Biochemist: A tyrosine in a loop of the target offers a broad aromatic face, with a methionine and a lysine on a helix nearby. The protein is a DUF2487 domain-containing protein from Bacillales, possibly just one domain of it, and the binder is a 68-residue minibinder.

Target: MKWVSADIEMYMKAREYVDTVIVPLIPITFKGDMIPTVEMGEFISILASELEREYKGRLIVLPAFTYLREEEPSTLINRVNLWNNNLLQDGIKNVVLLTSDSDWKLNEKDVQATLLWVPSISFKDLDKKYIEQMVKSQMKSIHSLVINLWKKES

Starting binder: GRIAADYSPEERQEVYNELYELLKKREPKASKEVLEFLAQAYLDRFLDYADEGGTGSPEEMIEEYFPQ

In silico complex, binder last:
């Protein structure tokens, strides 16, 4: 499901079944690594869109959590943990953070939500067919992780 | 195995009906509107599963996504 009013109307009727929230983590920088950072966010946006399409009966994808790459890690961790805790109190069973930024993975032990880290790709000199194949490959890995998450709830 | 493009509109309706009845049995408290939403969502997932090389039935696919 998407964060749009039409989908939320159904979500309110189907809360028992749509129990997982995906939070795309999208980095921003105006420093020397701008293009790789933008490509990282574009890749995460593609994967979040595919997750929404494949699992619309079980998960909702939120608008991106955007952050400056230069922000202090503890500040970012405290914010995502606040989101996790509030969403769980509101009846969400799983909060999943989707990122390609390795800094999140380095701090995974302090993150209370489920961290779904995927390696970033460069779109430079890749044709659409290779990008589609890489997305499909990552979705297979993500599928296994998400299914295991839902199996542990039983 | 079959891909999504191999499913005629009539065959897609048959898969939808199968998924609807499976979901109704598993979720007897769900409203008709919610069951229709879920059945359509799982039809879409089943067609993607087929394109990914999946060969299981609609029931086998549902057990993978909604383990009880």
């Amino acid at each position: 499901m998407k964060w749009v009013s039409a989908d939320i109307e159904m979500y309110m009727k189907a809360r028992e079944y749509v129990d997982t929230v995906i939070v795309p983590l999208i980095p921003i920088t105006f420093k020397g690594d701008m293009i790789p950072t933008v490509e990282m966010g574009e890749f995460i946006s593609i994967l979040a869109s595919e997750l929404e399409r494949e699992y619309k009966g079980r998960l909702i994808v939120l608008p991106a959590f955007t952050y400056l790459r230069e922000e202090e890690p503890s500040t970012l961790i405290n914010r995502v943990n606040l989101w996790n805790n509030n969403l769980l109190q509101d009846g969400i069973k799983n909060v999943v953070l989707l990122t390609s930024d390795s800094d999140w993975k380095l701090n995974e032990k302090d993150v209370q939500a489920t961290l779904l880290w995927v390696p970033s790709i460069s779109f430079k000199d890749l044709d659409k067919k290779y990008i589609e194949q890489m997305v499909k490959s990552q979705m297979k890995s993500i599928h296994s992780l998400v299914i295991n998450l839902w199996k542990k709830e039983s | 195995g079959r891909i999504a493009a191999d499913y005629s509109p009539e065959e897609r309706q048959e898969v939808y009906n199968e998924l609807y009845e499976l979901l109704k049995k598993r979720e007897p408290k769900a409203s008709k509107e919610v069951l229709e939403f879920l059945a359509q969502a799982y039809l879409d997932r089943f067609l993607d599963y087929a394109d990914e090389g999946g060969t299981g039935s609609p029931e086998e696919m549902i057990e993978e996504y909604f383990p009880q």

Structural biologist: That tyrosine is the target's Tyr17. The binder's second helix lies alongside it and the target loop around Lys56, while the third helix and tail approach the target helix bearing Ile147 and Lys151. All structures and outcomes here are computational estimates, not measurements.

Biochemist: What happens when the binder takes arginine 45 to methionine and proline 67 to glutamate?

Structural biologist: Predicted affinity is essentially unchanged, so the starting design remains the parent sequence. In the second helix, Arg45 forms a salt bridge with target Glu54, whereas Met45 lies against target Tyr55. In the tail, Glu67 only grazes target Lys151, where proline rests. Gains and losses may cancel.

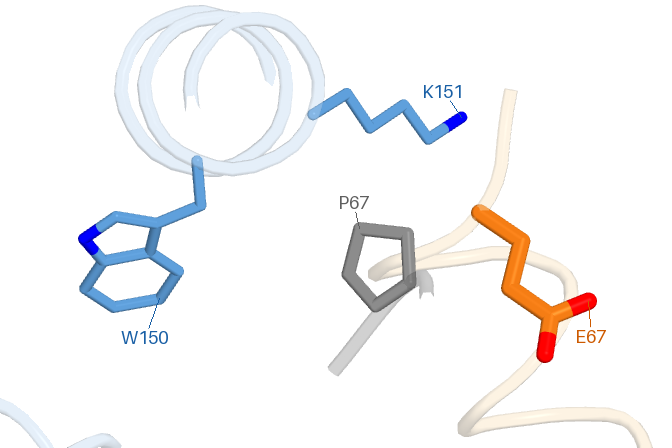
Proline 67 to glutamate near target Trp150 and Lys151, with the old side chain gray, the new one orange and target residues blue. Dashes in these pictures mark polar contacts in a single prediction; the text follows the consensus of the predictions, so the two can differ.

Biochemist: And glutamate 27 to histidine with phenylalanine 66 to tryptophan?

Structural biologist: The modelled interface improves, and this variant becomes the parent sequence. His27, in a loop, keeps glutamate's contact with target Tyr17. In the tail, Phe66 touches target Arg58, while Trp66 reaches Tyr17 too. The larger ring plausibly covers more surface, though either substitution could be responsible.

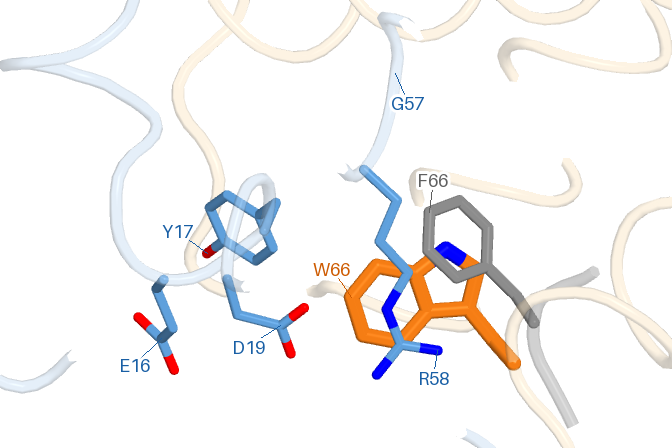
Phenylalanine 66 to tryptophan near target Tyr17, Gly57 and Arg58.

Biochemist: How about glutamate 64 to glutamine and proline 67 to threonine?

Structural biologist: Predicted affinity decreases. Glu64, in the third helix, hydrogen bonds to target His143 and leans on Ile147; glutamine loses that bond and merely brushes the surface. Thr67 adds a hydrogen bond to target Ser154, but Trp66 leaves target Tyr17 and Arg58, perhaps outweighing the gain.

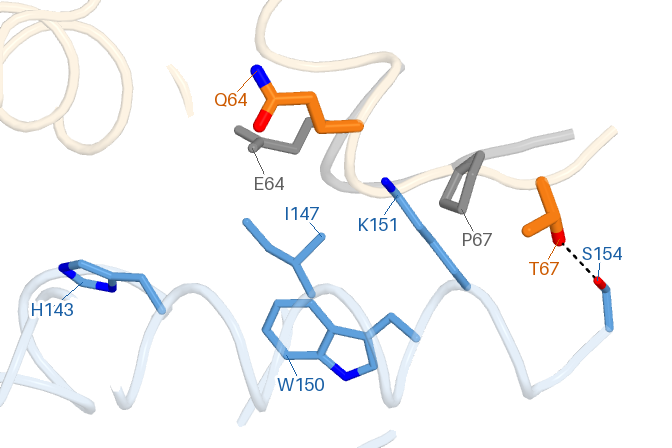
Glutamate 64 to glutamine and proline 67 to threonine near target His143, Ile147, Lys151 and Ser154.

Biochemist: What about tryptophan 66 to arginine and proline 67 to tryptophan?

Structural biologist: The pair is predicted to destabilize the complex. Arg66 makes a backbone hydrogen bond to target Arg58, but brings like charges together and gives up Tyr17. Trp67 lacks proline's contact with target Lys151 and hardly reaches Arg58, so the relocated ring seems a poor replacement.

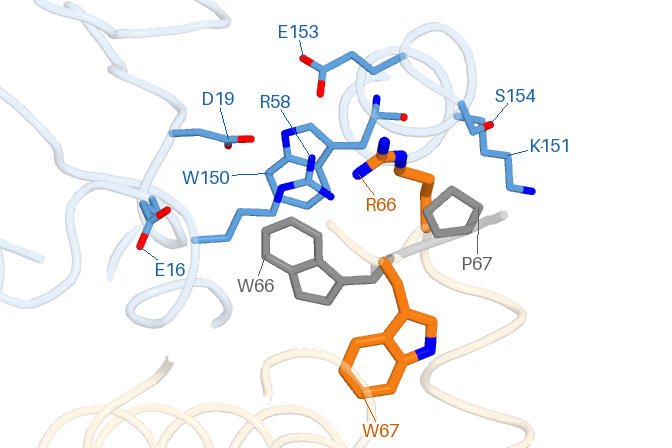
Tryptophan 66 to arginine and proline 67 to tryptophan near target Arg58, Lys151 and Ser154.

Biochemist: In the second helix, what do aspartate 44 to valine and arginine 45 to isoleucine do?

Structural biologist: The modelled interface deteriorates sharply. The parent's salt bridges, Asp44 to target Lys56 and Arg45 to target Glu54, both disappear. Val44 finds no lasting partner, although Ile45 sits against target Glu54 and Tyr55. Since methionine at 45 is tolerated in another pairing, losing both bridges together, or introducing branched side chains less suited to a helix, may be the problem.

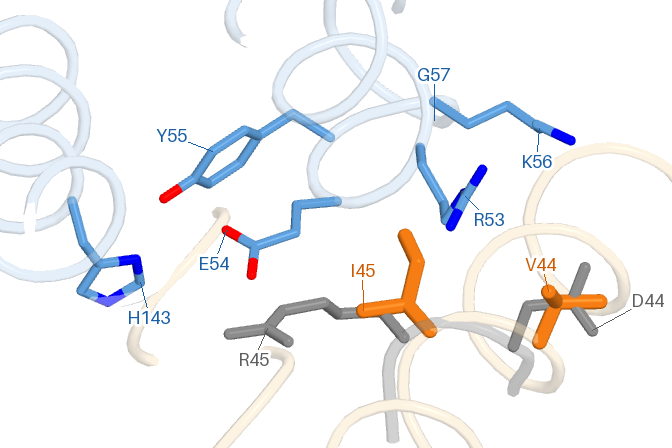
Aspartate 44 to valine and arginine 45 to isoleucine near target Glu54, Tyr55 and Lys56.

Biochemist: And valine 34 to lysine with phenylalanine 37 to alanine?

Structural biologist: Predicted affinity decreases, and the binder docks differently. In the parent's second helix, Val34 nestles against target Lys13, Ala14 and Tyr17, and Phe37 covers target Met1 and Met10. Lys34 instead touches target Leu106 and hydrogen bonds to Asn107, while Ala37 skims Lys105. Adding charge and removing a ring probably spoils the original hydrophobic fit.

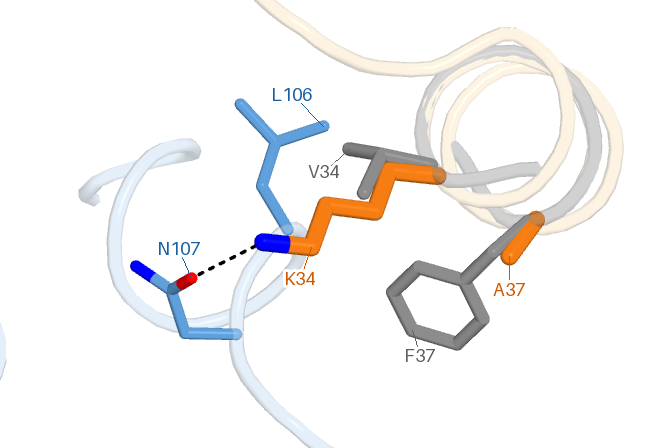
Valine 34 to lysine and phenylalanine 37 to alanine near target Leu106 and Asn107, with the old binder laid onto the new pose.

Biochemist: What follows from leucine 38 to arginine and aspartate 44 to glutamate?

Structural biologist: The modelled interface deteriorates. Leu38 contacts target Tyr17 and Gly57, but arginine keeps only Tyr17. Glu44 preserves the bridge to target Lys56, while Arg45 loses its bridge to target Glu54. A long, charged side chain may fill leucine's space poorly, though its effect isn't isolated.

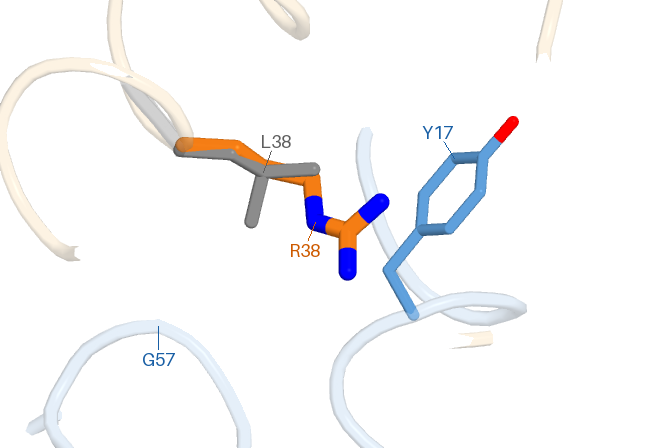
Leucine 38 to arginine near target Tyr17 and Gly57.

Biochemist: Take histidine 27 to asparagine and tyrosine 42 to serine.

Structural biologist: Together they are predicted to destabilize the complex. Asn27 still meets target Tyr17, but Ser42, in the second helix, lacks tyrosine's contact with target Gly57. Both replace rings with small polar groups, which may leave less surface buried.

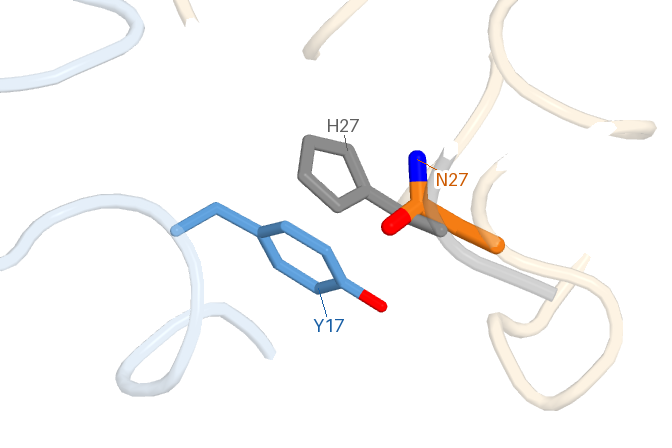
Histidine 27 to asparagine beside target Tyr17.

Biochemist: What does leucine 23 to alanine do?

Structural biologist: Predicted affinity increases, making this the parent sequence. The position is in the first helix, and neither side chain steadily touches the target, so the effect is presumably indirect. Binder Arg45 gains contact with target Tyr55, and the backbone of binder Tyr65 hydrogen bonds to it, while some packing on target Lys56 and Gly57 disappears. Perhaps the helices settle differently.

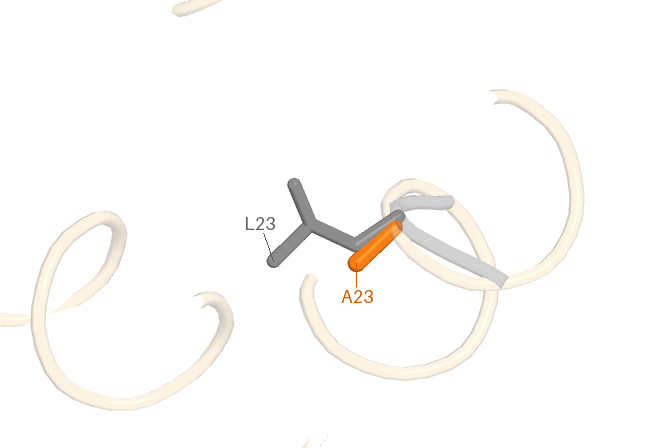
Leucine 23 to alanine, with no target residue close enough to be drawn.

Biochemist: And in the third helix, isoleucine 62 to methionine with tyrosine 65 to leucine?

Structural biologist: The pair is predicted to stabilize the complex and is carried into the parent sequence. Position 62 has no steady target contact before or after. Leu65 retains the backbone hydrogen bond to target Tyr55 but gives up tyrosine's packing on Ile147. The contacts don't explain the gain, and neither substitution can be credited alone.

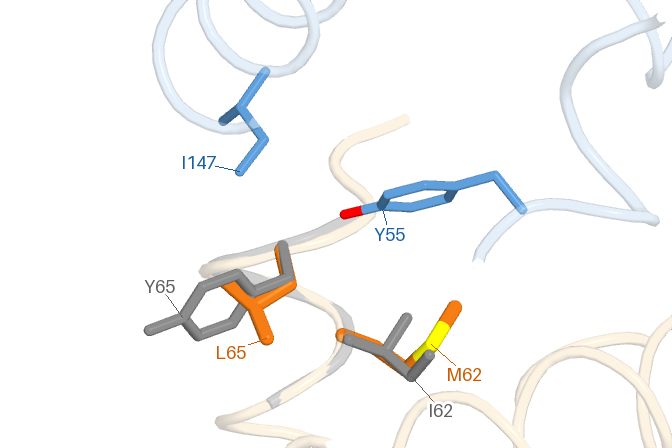
Isoleucine 62 to methionine and tyrosine 65 to leucine, with target Tyr55 and Ile147.

Biochemist: In the tail, how do tryptophan 66 to phenylalanine and glutamine 68 to aspartate fare?

Structural biologist: Predicted affinity decreases greatly. In this parent, Trp66 spans target Tyr55, Gly57 and Arg58; phenylalanine reaches only Tyr55. Binder Arg45 and Leu65 also lose their hydrogen bonds to that tyrosine. Position 68 stays marginal either way, so the smaller ring is the likelier cause.

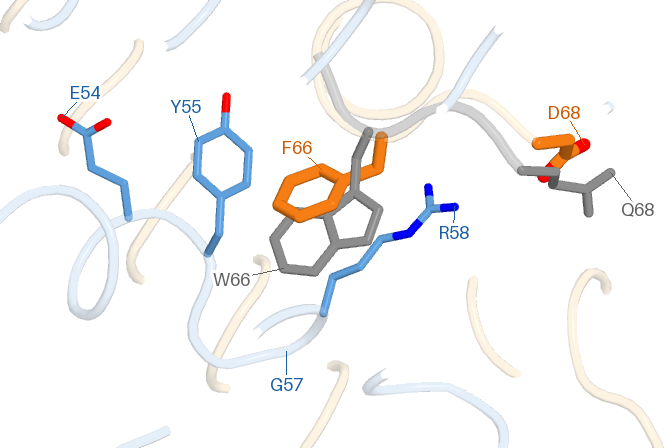
Tryptophan 66 to phenylalanine and glutamine 68 to aspartate, with target Tyr55, Gly57 and Arg58.

Biochemist: What about leucine 65 to tyrosine and proline 67 to glycine?

Structural biologist: The modelled interface deteriorates. Tyr65 gains hydrogen bonds to target Gly57 and Arg58, but Trp66 loses target Tyr55 and Gly57. Pro67 makes a backbone hydrogen bond to target Arg58 and rests on Ile147, Trp150 and Lys151, whereas glycine hardly engages. A floppier tail may cost more than the new bonds return.

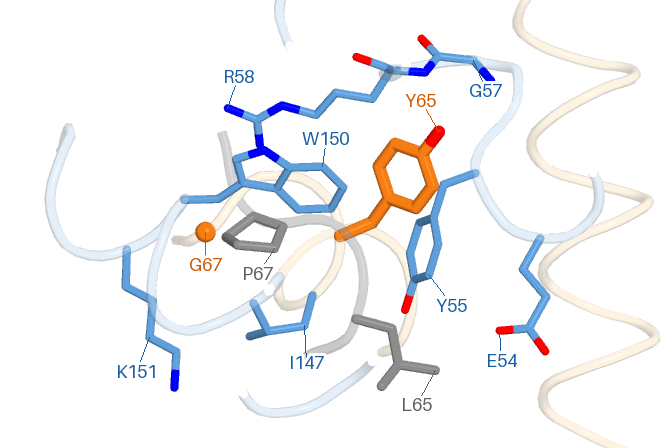
Leucine 65 to tyrosine and proline 67 to glycine near target Tyr55, Gly57, Arg58 and Trp150.

Biochemist: And phenylalanine 37 to leucine with leucine 38 to serine?

Structural biologist: Predicted affinity decreases steeply, and the binder can't be placed reliably. In the parent, these neighbors together cover target Met1, Met10, Tyr17 and Gly57. Shrinking both and making one polar probably removes much of the hydrophobic anchor, but the new contacts are uncertain.

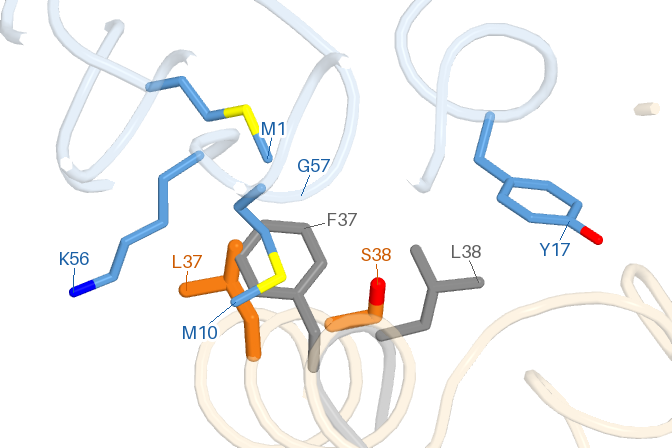
Phenylalanine 37 to leucine and leucine 38 to serine, with target Met1, Met10, Tyr17 and Gly57.

Biochemist: How does glutamate 33 to valine go with leucine 65 to phenylalanine?

Structural biologist: They are predicted to destabilize the complex severely. Glu33, in the second helix, lies against target Met10 and Lys13 and forms a salt bridge with that lysine; short, uncharged valine scarcely reaches either. Phe65 touches target Ile147 but loses the backbone bond to Tyr55. Either loss could matter.

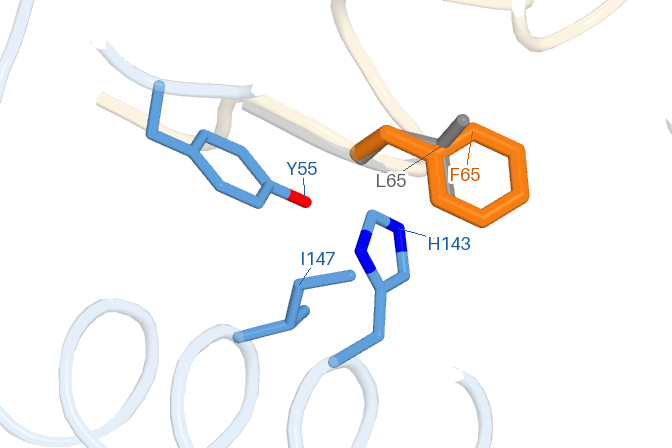
Leucine 65 to phenylalanine near target Tyr55, His143 and Ile147.

Biochemist: What does valine 34 to methionine do by itself?

Structural biologist: The modelled interface deteriorates markedly. Methionine keeps target Ala14 and Tyr17 but trades Lys13 for Met10, and binder Glu33 stops packing on Lys13. Both side chains are hydrophobic, so shape seems decisive: the space apparently suits compact valine better than a long chain.

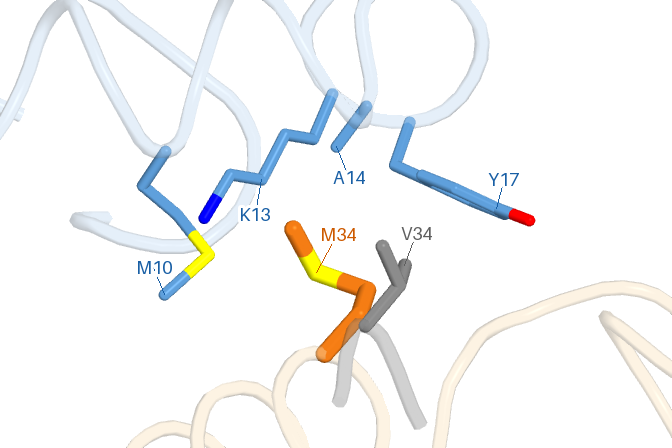
Valine 34 to methionine among target Met10, Lys13, Ala14 and Tyr17.

Biochemist: And alanine 30 to valine with leucine 65 to lysine?

Structural biologist: There is a large decrease in predicted affinity. Val30, in the loop before the second helix, still touches target Tyr17, and Lys65 keeps the backbone bond to target Tyr55. However, binder Leu38 loses target Tyr17 and Gly57. Extra bulk at 30 might push the helix away, or the charge at 65 might be unwelcome.

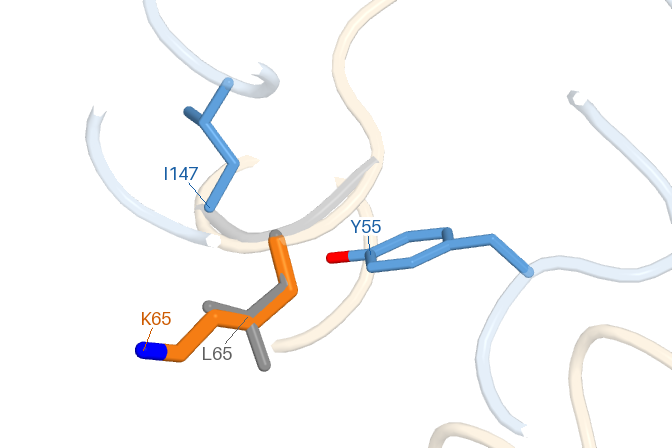
Leucine 65 to lysine near target Tyr55 and Ile147.

Biochemist: What about proline 67 to serine?

Structural biologist: This substitution is predicted to destabilize the complex strongly. Serine loses the backbone bond to target Arg58 and the packing on Ile147 and Trp150, only brushing Lys151 and Ser154. Binder Arg45 and Leu65 lose their hydrogen bonds to target Tyr55 too. Proline's rigid ring probably organizes this parent's tail, although the earlier variant with glutamate here suggests that its importance depends on context.

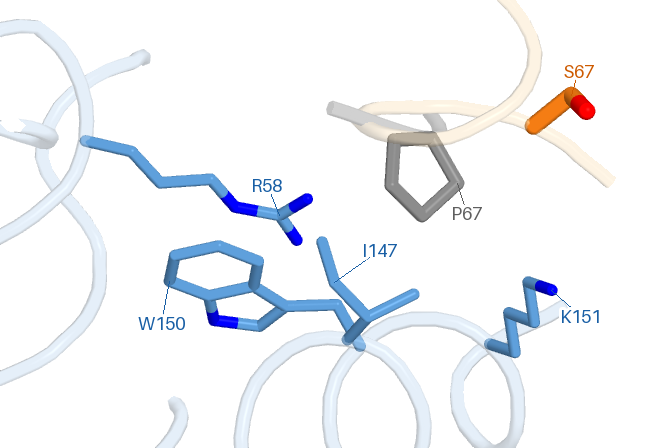
Proline 67 to serine near target Arg58, Ile147, Trp150 and Lys151.

Biochemist: Which design comes out best overall?

Structural biologist: The one combining leucine 23 to alanine, glutamate 27 to histidine, isoleucine 62 to methionine, tyrosine 65 to leucine and phenylalanine 66 to tryptophan. Its modelled interface is confidently placed and greatly improved over the start.

Final binder: GRIAADYSPEERQEVYNELYELAKKRHPKASKEVLEFLAQAYLDRFLDYADEGGTGSPEEMMEELWPQ

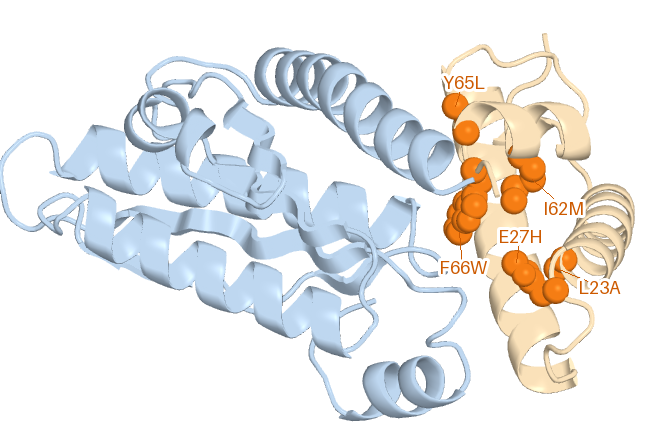
The whole final complex, with the target pale blue, the binder pale orange and side chains that differ from the start as orange spheres.

Biochemist: So what does this target want from a binder?

Structural biologist: The predictions favor a closely fitted hydrophobic face around target Met10, Ala14, Tyr17 and Gly57, built from the binder's compact Val34, aromatic Phe37 and Leu38, with His27 and small Ala30 against Tyr17. At its edges, binder Glu33 pairs with target Lys13, Asp48 pairs with target Arg53, and Arg45 hydrogen bonds to target Tyr55. At the tail, they favor Leu65 with its backbone bonded to target Tyr55, broad Trp66 over the loop through Arg58, and rigid Pro67 against Ile147, Trp150 and Lys151. Away from the interface, alanine is preferred to leucine at 23.

They disfavor lengthening Val34, replacing Pro67 with serine and, in paired substitutions, shrinking or charging the hydrophobic face or Trp66. Extra polar contacts are no guarantee: a bridge from binder Asp44 to target Lys56 appears in several poorer variants and is absent from the best. Preserving the fit at both ends appears to matter more.